The target was thiamine-phosphate synthase from Shouchella clausii.

Target sequence: MKPFRLYAITGEEFHPGRDVVEVMEEAIQGGVDIIQLRDKTSSKKAVLEKARRLKKLAADYGIPFIVNDHIDVALAVDASGVHVGQDDLPLPEVRKLLGPDKIIGVSTHKLEEALEAEKNGADYIGVGPIFPTNSKADVVDPVTTAYIREVKEHVTIPFVAIGGIKRHNVREVIEAGAEAICVITEIVAARDVKAASQALLAAMEEASQ

Starting binder: GRKKTTAELVDEHHRDLSAFAEDLLNGEAETEEAKLDRETARRLLRKIHERYPDSPIVDALYRKVFFGQ

All structures and binding outcomes described here were predicted by computation, and none was measured.

The first variant carried F20->E in the binder's first helix, where the ring lay against target K44, L48, D72, V73 and A76. The swap brought a large predicted loss, and the starting binder remained the parent, the best design so far. The variant could not be placed on the target with confidence. Glutamate probably gave up extensive nonpolar contact while bringing a negative charge near target D72.

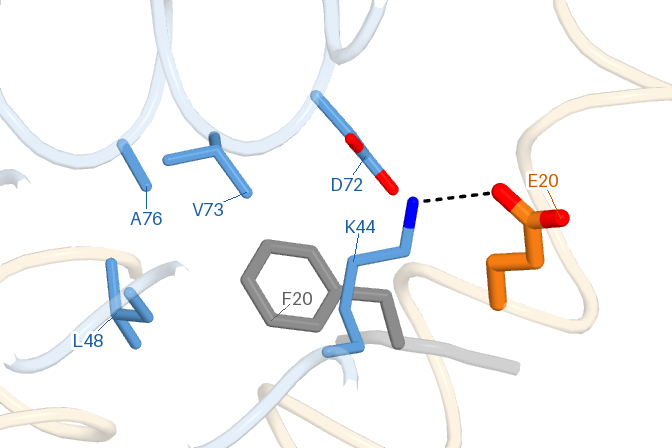
F20->E is shown with target K44, L48, D72, V73 and A76, with the old side chain gray, the new one orange and target residues blue. Dashes in these pictures mark polar contacts in a single prediction; the text follows the consensus of the predictions, so the two can differ.

The next variant paired G27->D with R51->V. Binder G27, in a loop, had no lasting contact, while R51, in the second helix, touched target L97 and hydrogen-bonded to its backbone. A predicted gain made this the parent. D27 formed a salt bridge with target K45, and V51 rested against target K96 and L97. Either the charge pair or the compact nonpolar side chain could have helped.

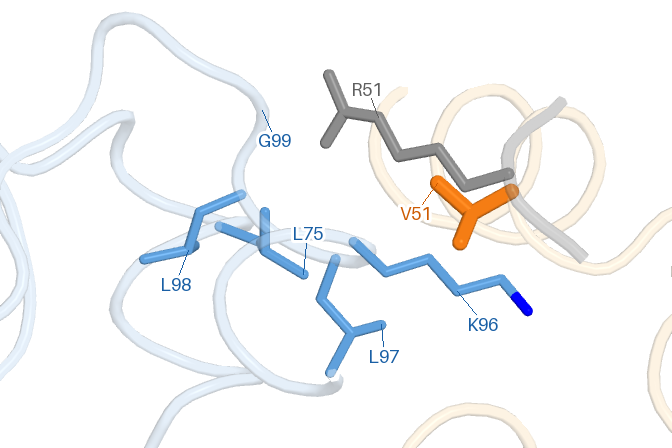
R51->V is shown near target L75, K96 and L97.

L17->F replaced a first-helix leucine that lay against target D72. This gave a predicted gain and was carried forward. The ring only grazed D72, but binder T6, L9 and L44 gained contacts with target E93, P90 and A76, respectively, while binder D37 lost its bridge to target K45. The benefit may have come from a shift in how the helices sat.

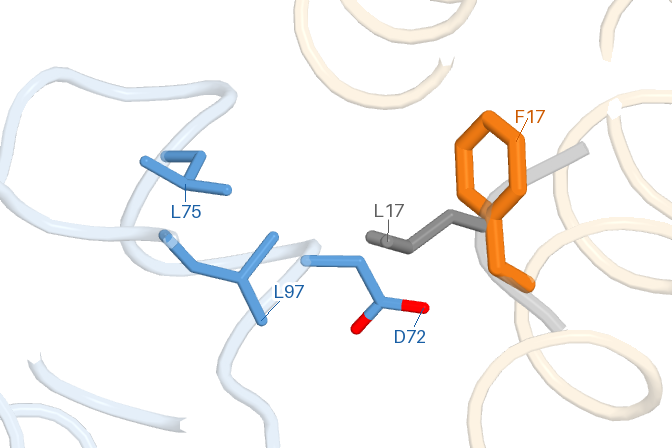
L17->F is shown with target D72, L75 and L97.

D37->K reversed a second-helix charge that had paired with target R52. The result was a predicted loss, so the parent stayed. K37 found no steady partner, binder L24 left target K45 and L48, and binder D27 lost its salt bridge. Repulsion from target K45 and R52 probably unsettled this end of the interface.

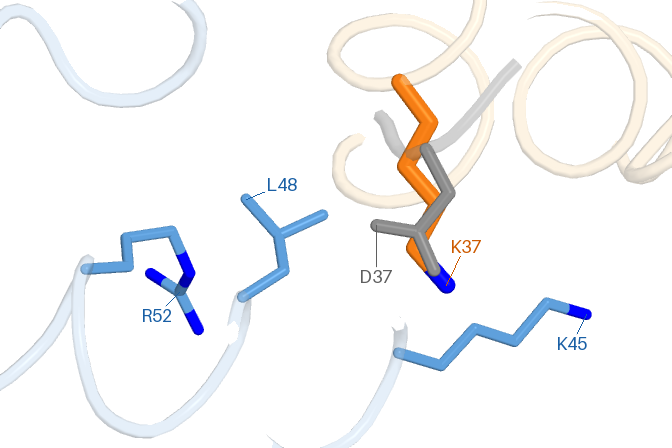
D37->K is shown with target K45, L48 and R52.

V51->M lengthened the side chain resting on target K96 and L97. Predicted binding was about the same, and valine was kept. Methionine touched the same pair, and binder Y52 regained contact with target K96, apparently to little effect.

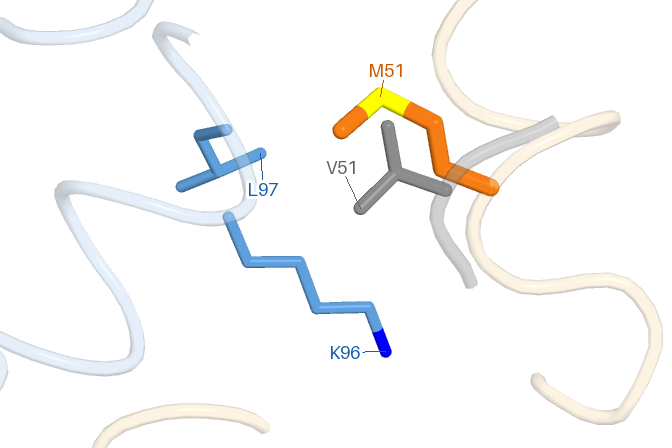
V51->M is shown beside target K96 and L97.

D37->N removed the charge from the binder's salt-bridge partner for target R52. The prediction hardly moved, and the parent was retained. Asparagine hydrogen-bonded to R52, suggesting that a neutral polar partner could suffice where lysine had not.

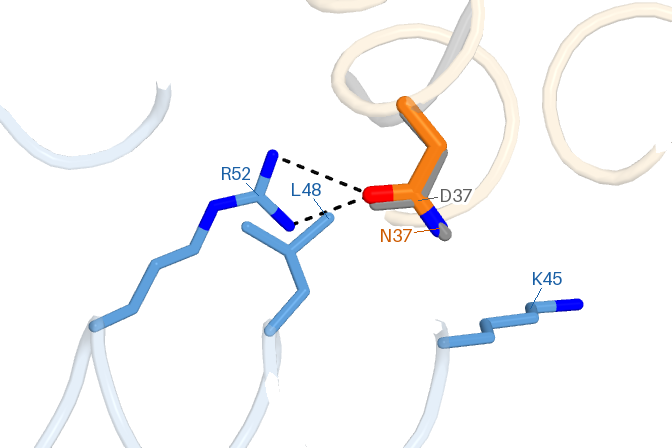
D37->N is shown with target K45, L48 and R52.

F17->L and E33->R came together. In the parent, F17 grazed target D72, and E33, in the second helix, brushed target E49. The pair produced a predicted loss and was dropped. L17 lay against target D72, while R33 bridged to target E49 and hydrogen-bonded to the backbone of target K45, but also approached the positive target R52. Binder T6 and L44 lost the contacts gained with F17, and binder Y52 lost its hydrogen bond to target E93. Undoing the earlier swap at 17 was a plausible cause, though R33 may have contributed.

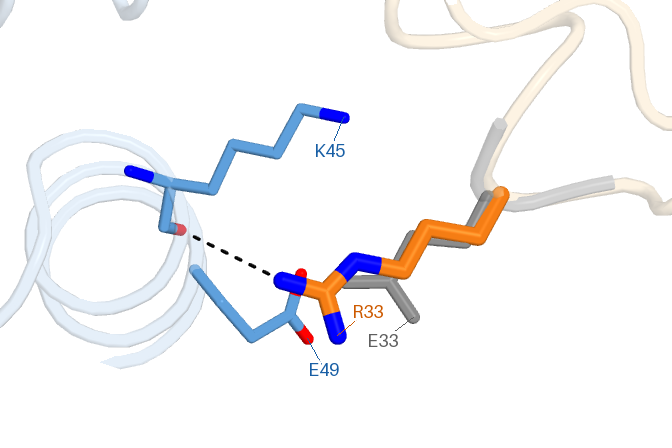
E33->R is shown with target K45 and E49.

Another variant combined L9->A with D37->N. L9, in the first helix, touched target L89 and P90, and D37 paired with target R52. Neither a gain nor a loss was predicted, so the parent stood. Alanine still reached L89, and asparagine again hydrogen-bonded to R52. Since D37->N alone had been neutral, leucine's bulk at 9 seemed dispensable.

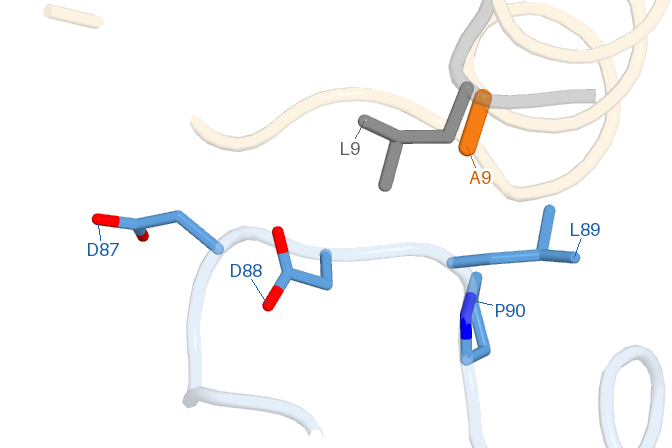
L9->A is shown by target D87, D88, L89 and P90.

V10->M and L36->I changed a first-helix contact with target L89 and E93 and a second-helix contact with target R52. Predicted binding stayed level, and neither swap was kept. M10 held the same partners, while I36 only skimmed R52. Binder F17 gained contacts with target I71, D72 and L97 as binder T6 and L9 lost others, so the changes may have cancelled.

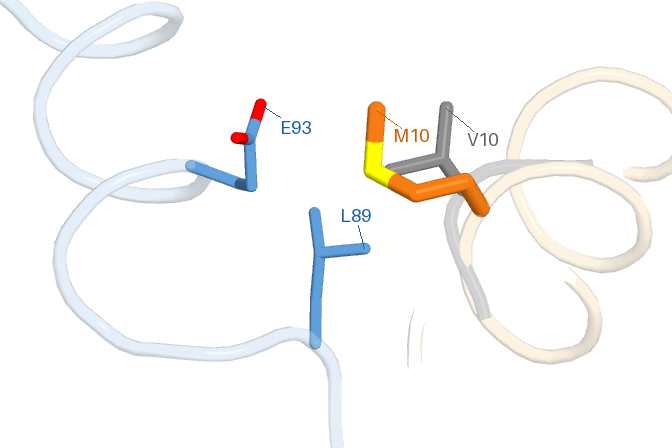
V10->M is shown with target L89 and E93.

E28->D, at a loop position with no steady partner, was paired with T40->V in the second helix, where threonine hydrogen-bonded to target R52 and touched target A76. There was no clear predicted change, and the parent remained. D28 also lacked a partner, while V40 kept only the A76 contact. The hydroxyl's hydrogen bond therefore appeared nonessential.

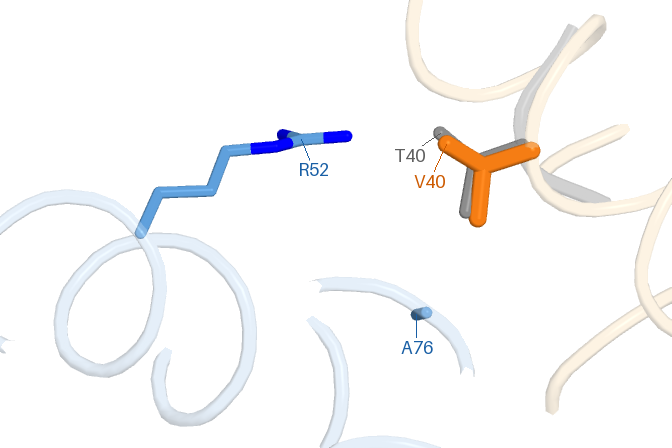
T40->V is shown with target R52 and A76.

V10->M was then made alone, again replacing the valine against target L89 and E93. It roughly matched the parent in predicted binding and was not adopted. Methionine kept both partners, and the same shifts appeared at binder T6, L9 and F17. That tied the rearrangement to M10, which seemed to redistribute contact without improving it.

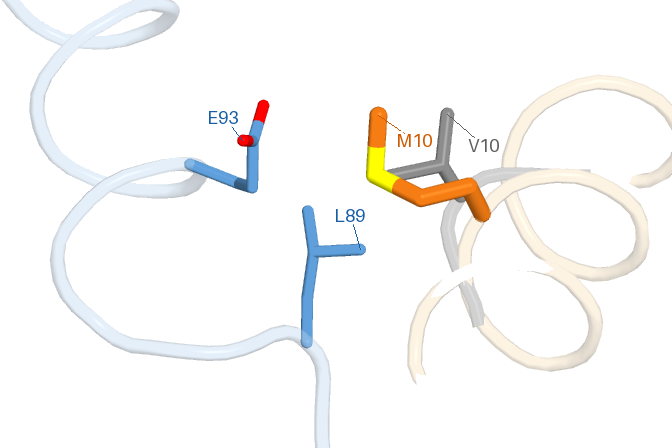
V10->M is shown beside target L89 and E93.

E33->R returned, now with R43->F in the same helix. E33 brushed target E49, and R43 hydrogen-bonded to the backbone of target A76. The predicted outcome was essentially unchanged, leaving the parent in place. R33 again bridged to target E49 while lying near target R52, and F43 lost the hydrogen bond and scarcely reached target L75. Favorable and unfavorable changes may have balanced. This also hinted that F17->L had driven the earlier predicted loss, although R33 was never tested alone.

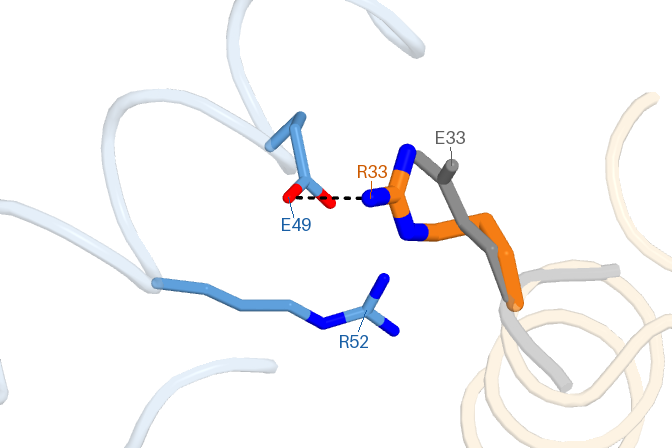
E33->R is shown with target E49 and R52.

L24->F enlarged a first-helix residue nestled against target K45 and L48. A predicted loss followed, and leucine was kept. The ring touched the same residues, but binder F20 lost target V73, and target K45 switched its salt bridge from binder D27 to D37. The extra bulk probably disturbed its neighbors.

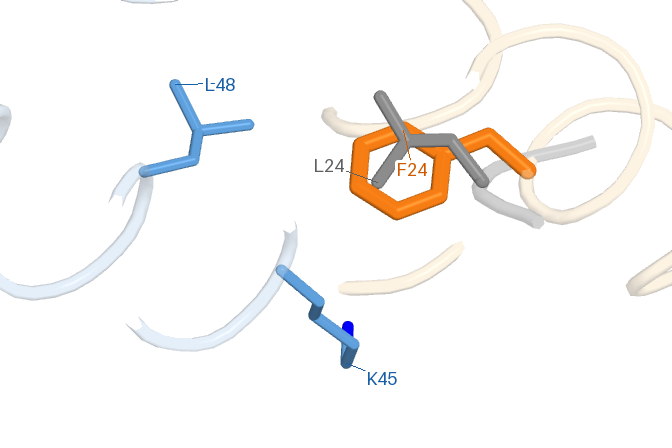
L24->F is shown with target K45 and L48.

I48->Y replaced a second-helix isoleucine that, in the parent, made only glancing contact with target L97. The variant showed a predicted gain and became the parent. Tyrosine lay across target D72, L75 and L97, while binder H13 reached target I71, binder F17 settled against target D72, and binder R43 hydrogen-bonded to the backbone of target L75. The ring likely covered a partly nonpolar surface that isoleucine could not span.

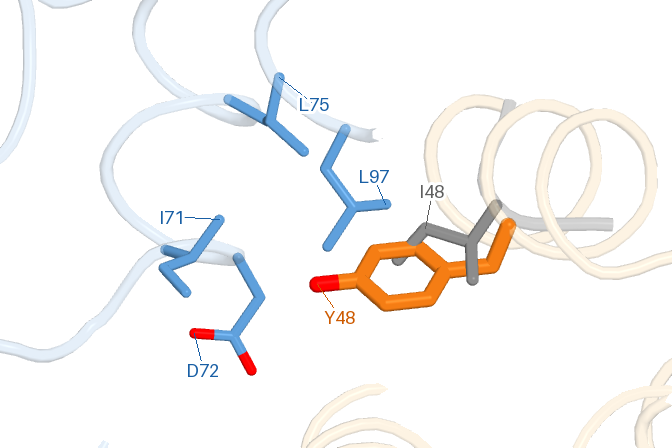
I48->Y is shown with target I71, D72, L75 and L97.

L36->E put an acid where leucine had leaned on target R52. Predicted binding held steady, and the swap was not carried forward. Glutamate kept the contact and added a salt bridge to R52. The cost of drawing charged groups away from water may have offset their attraction.

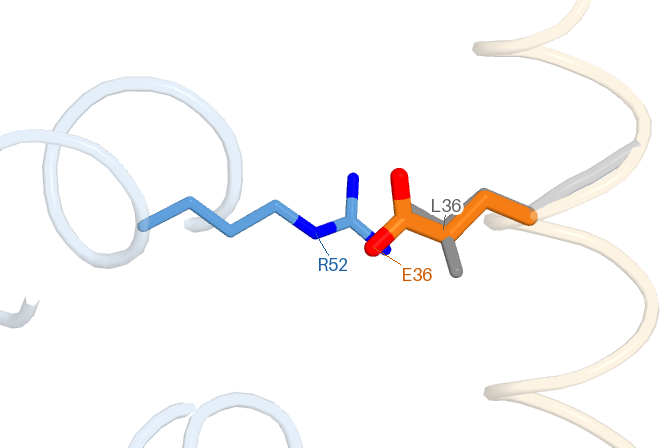
L36->E is shown beside target R52.

V51->L enlarged the valine touching target K96 and L97. It made no appreciable predicted difference, so valine stayed. Leucine kept both contacts and added a backbone hydrogen bond to target K96, but binder R43 lost its bond to target L75 and binder Y48 lost target D72. As with methionine, extra size seemed to offer no net benefit.

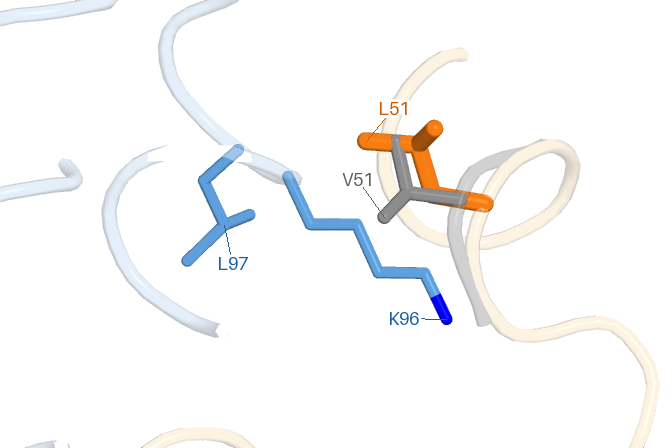
V51->L is shown with target K96 and L97.

The best design overall carried L17->F, G27->D, I48->Y and R51->V. It showed a large predicted gain over the start and had a confidently modelled interface.

Final binder: GRKKTTAELVDEHHRDFSAFAEDLLNDEAETEEAKLDRETARRLLRKYHEVYPDSPIVDALYRKVFFGQ

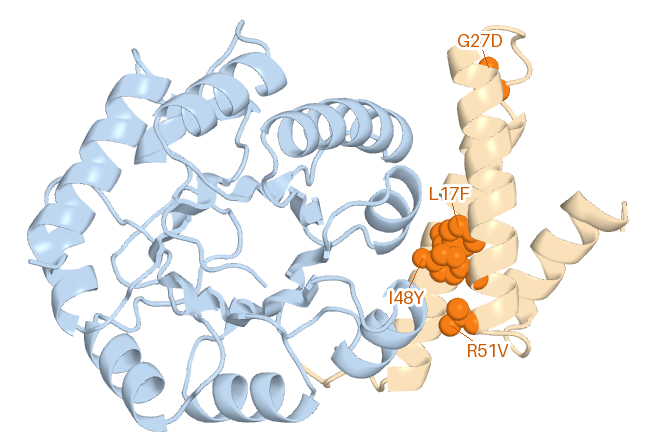
The final complex is shown with the target pale blue, the binder pale orange and side chains that differ from the start as orange spheres.

For this target, the predictions favored an aromatic core on the binder: F20 against target K44, L48, D72 and V73, F17 beside target D72, and Y48 across target D72, L75 and L97. Next to that core, they preferred leucine to phenylalanine at binder position 24. An acid at 27, facing target K45, and valine at 51 were favored as a pair, with methionine or leucine serving about equally at 51. Binder position 37 suited an acidic or neutral polar partner for target R52, while positions 9, 10, 28, 36 and 40 tolerated the swaps tried.

The predictions argued against an acid at binder position 20, a positive charge at 37, a ring at 24 and probably a return to leucine at 17. Added salt bridges at 33 and 36 came with no predicted gain, so a new contact was best judged together with its effects on the surrounding interface.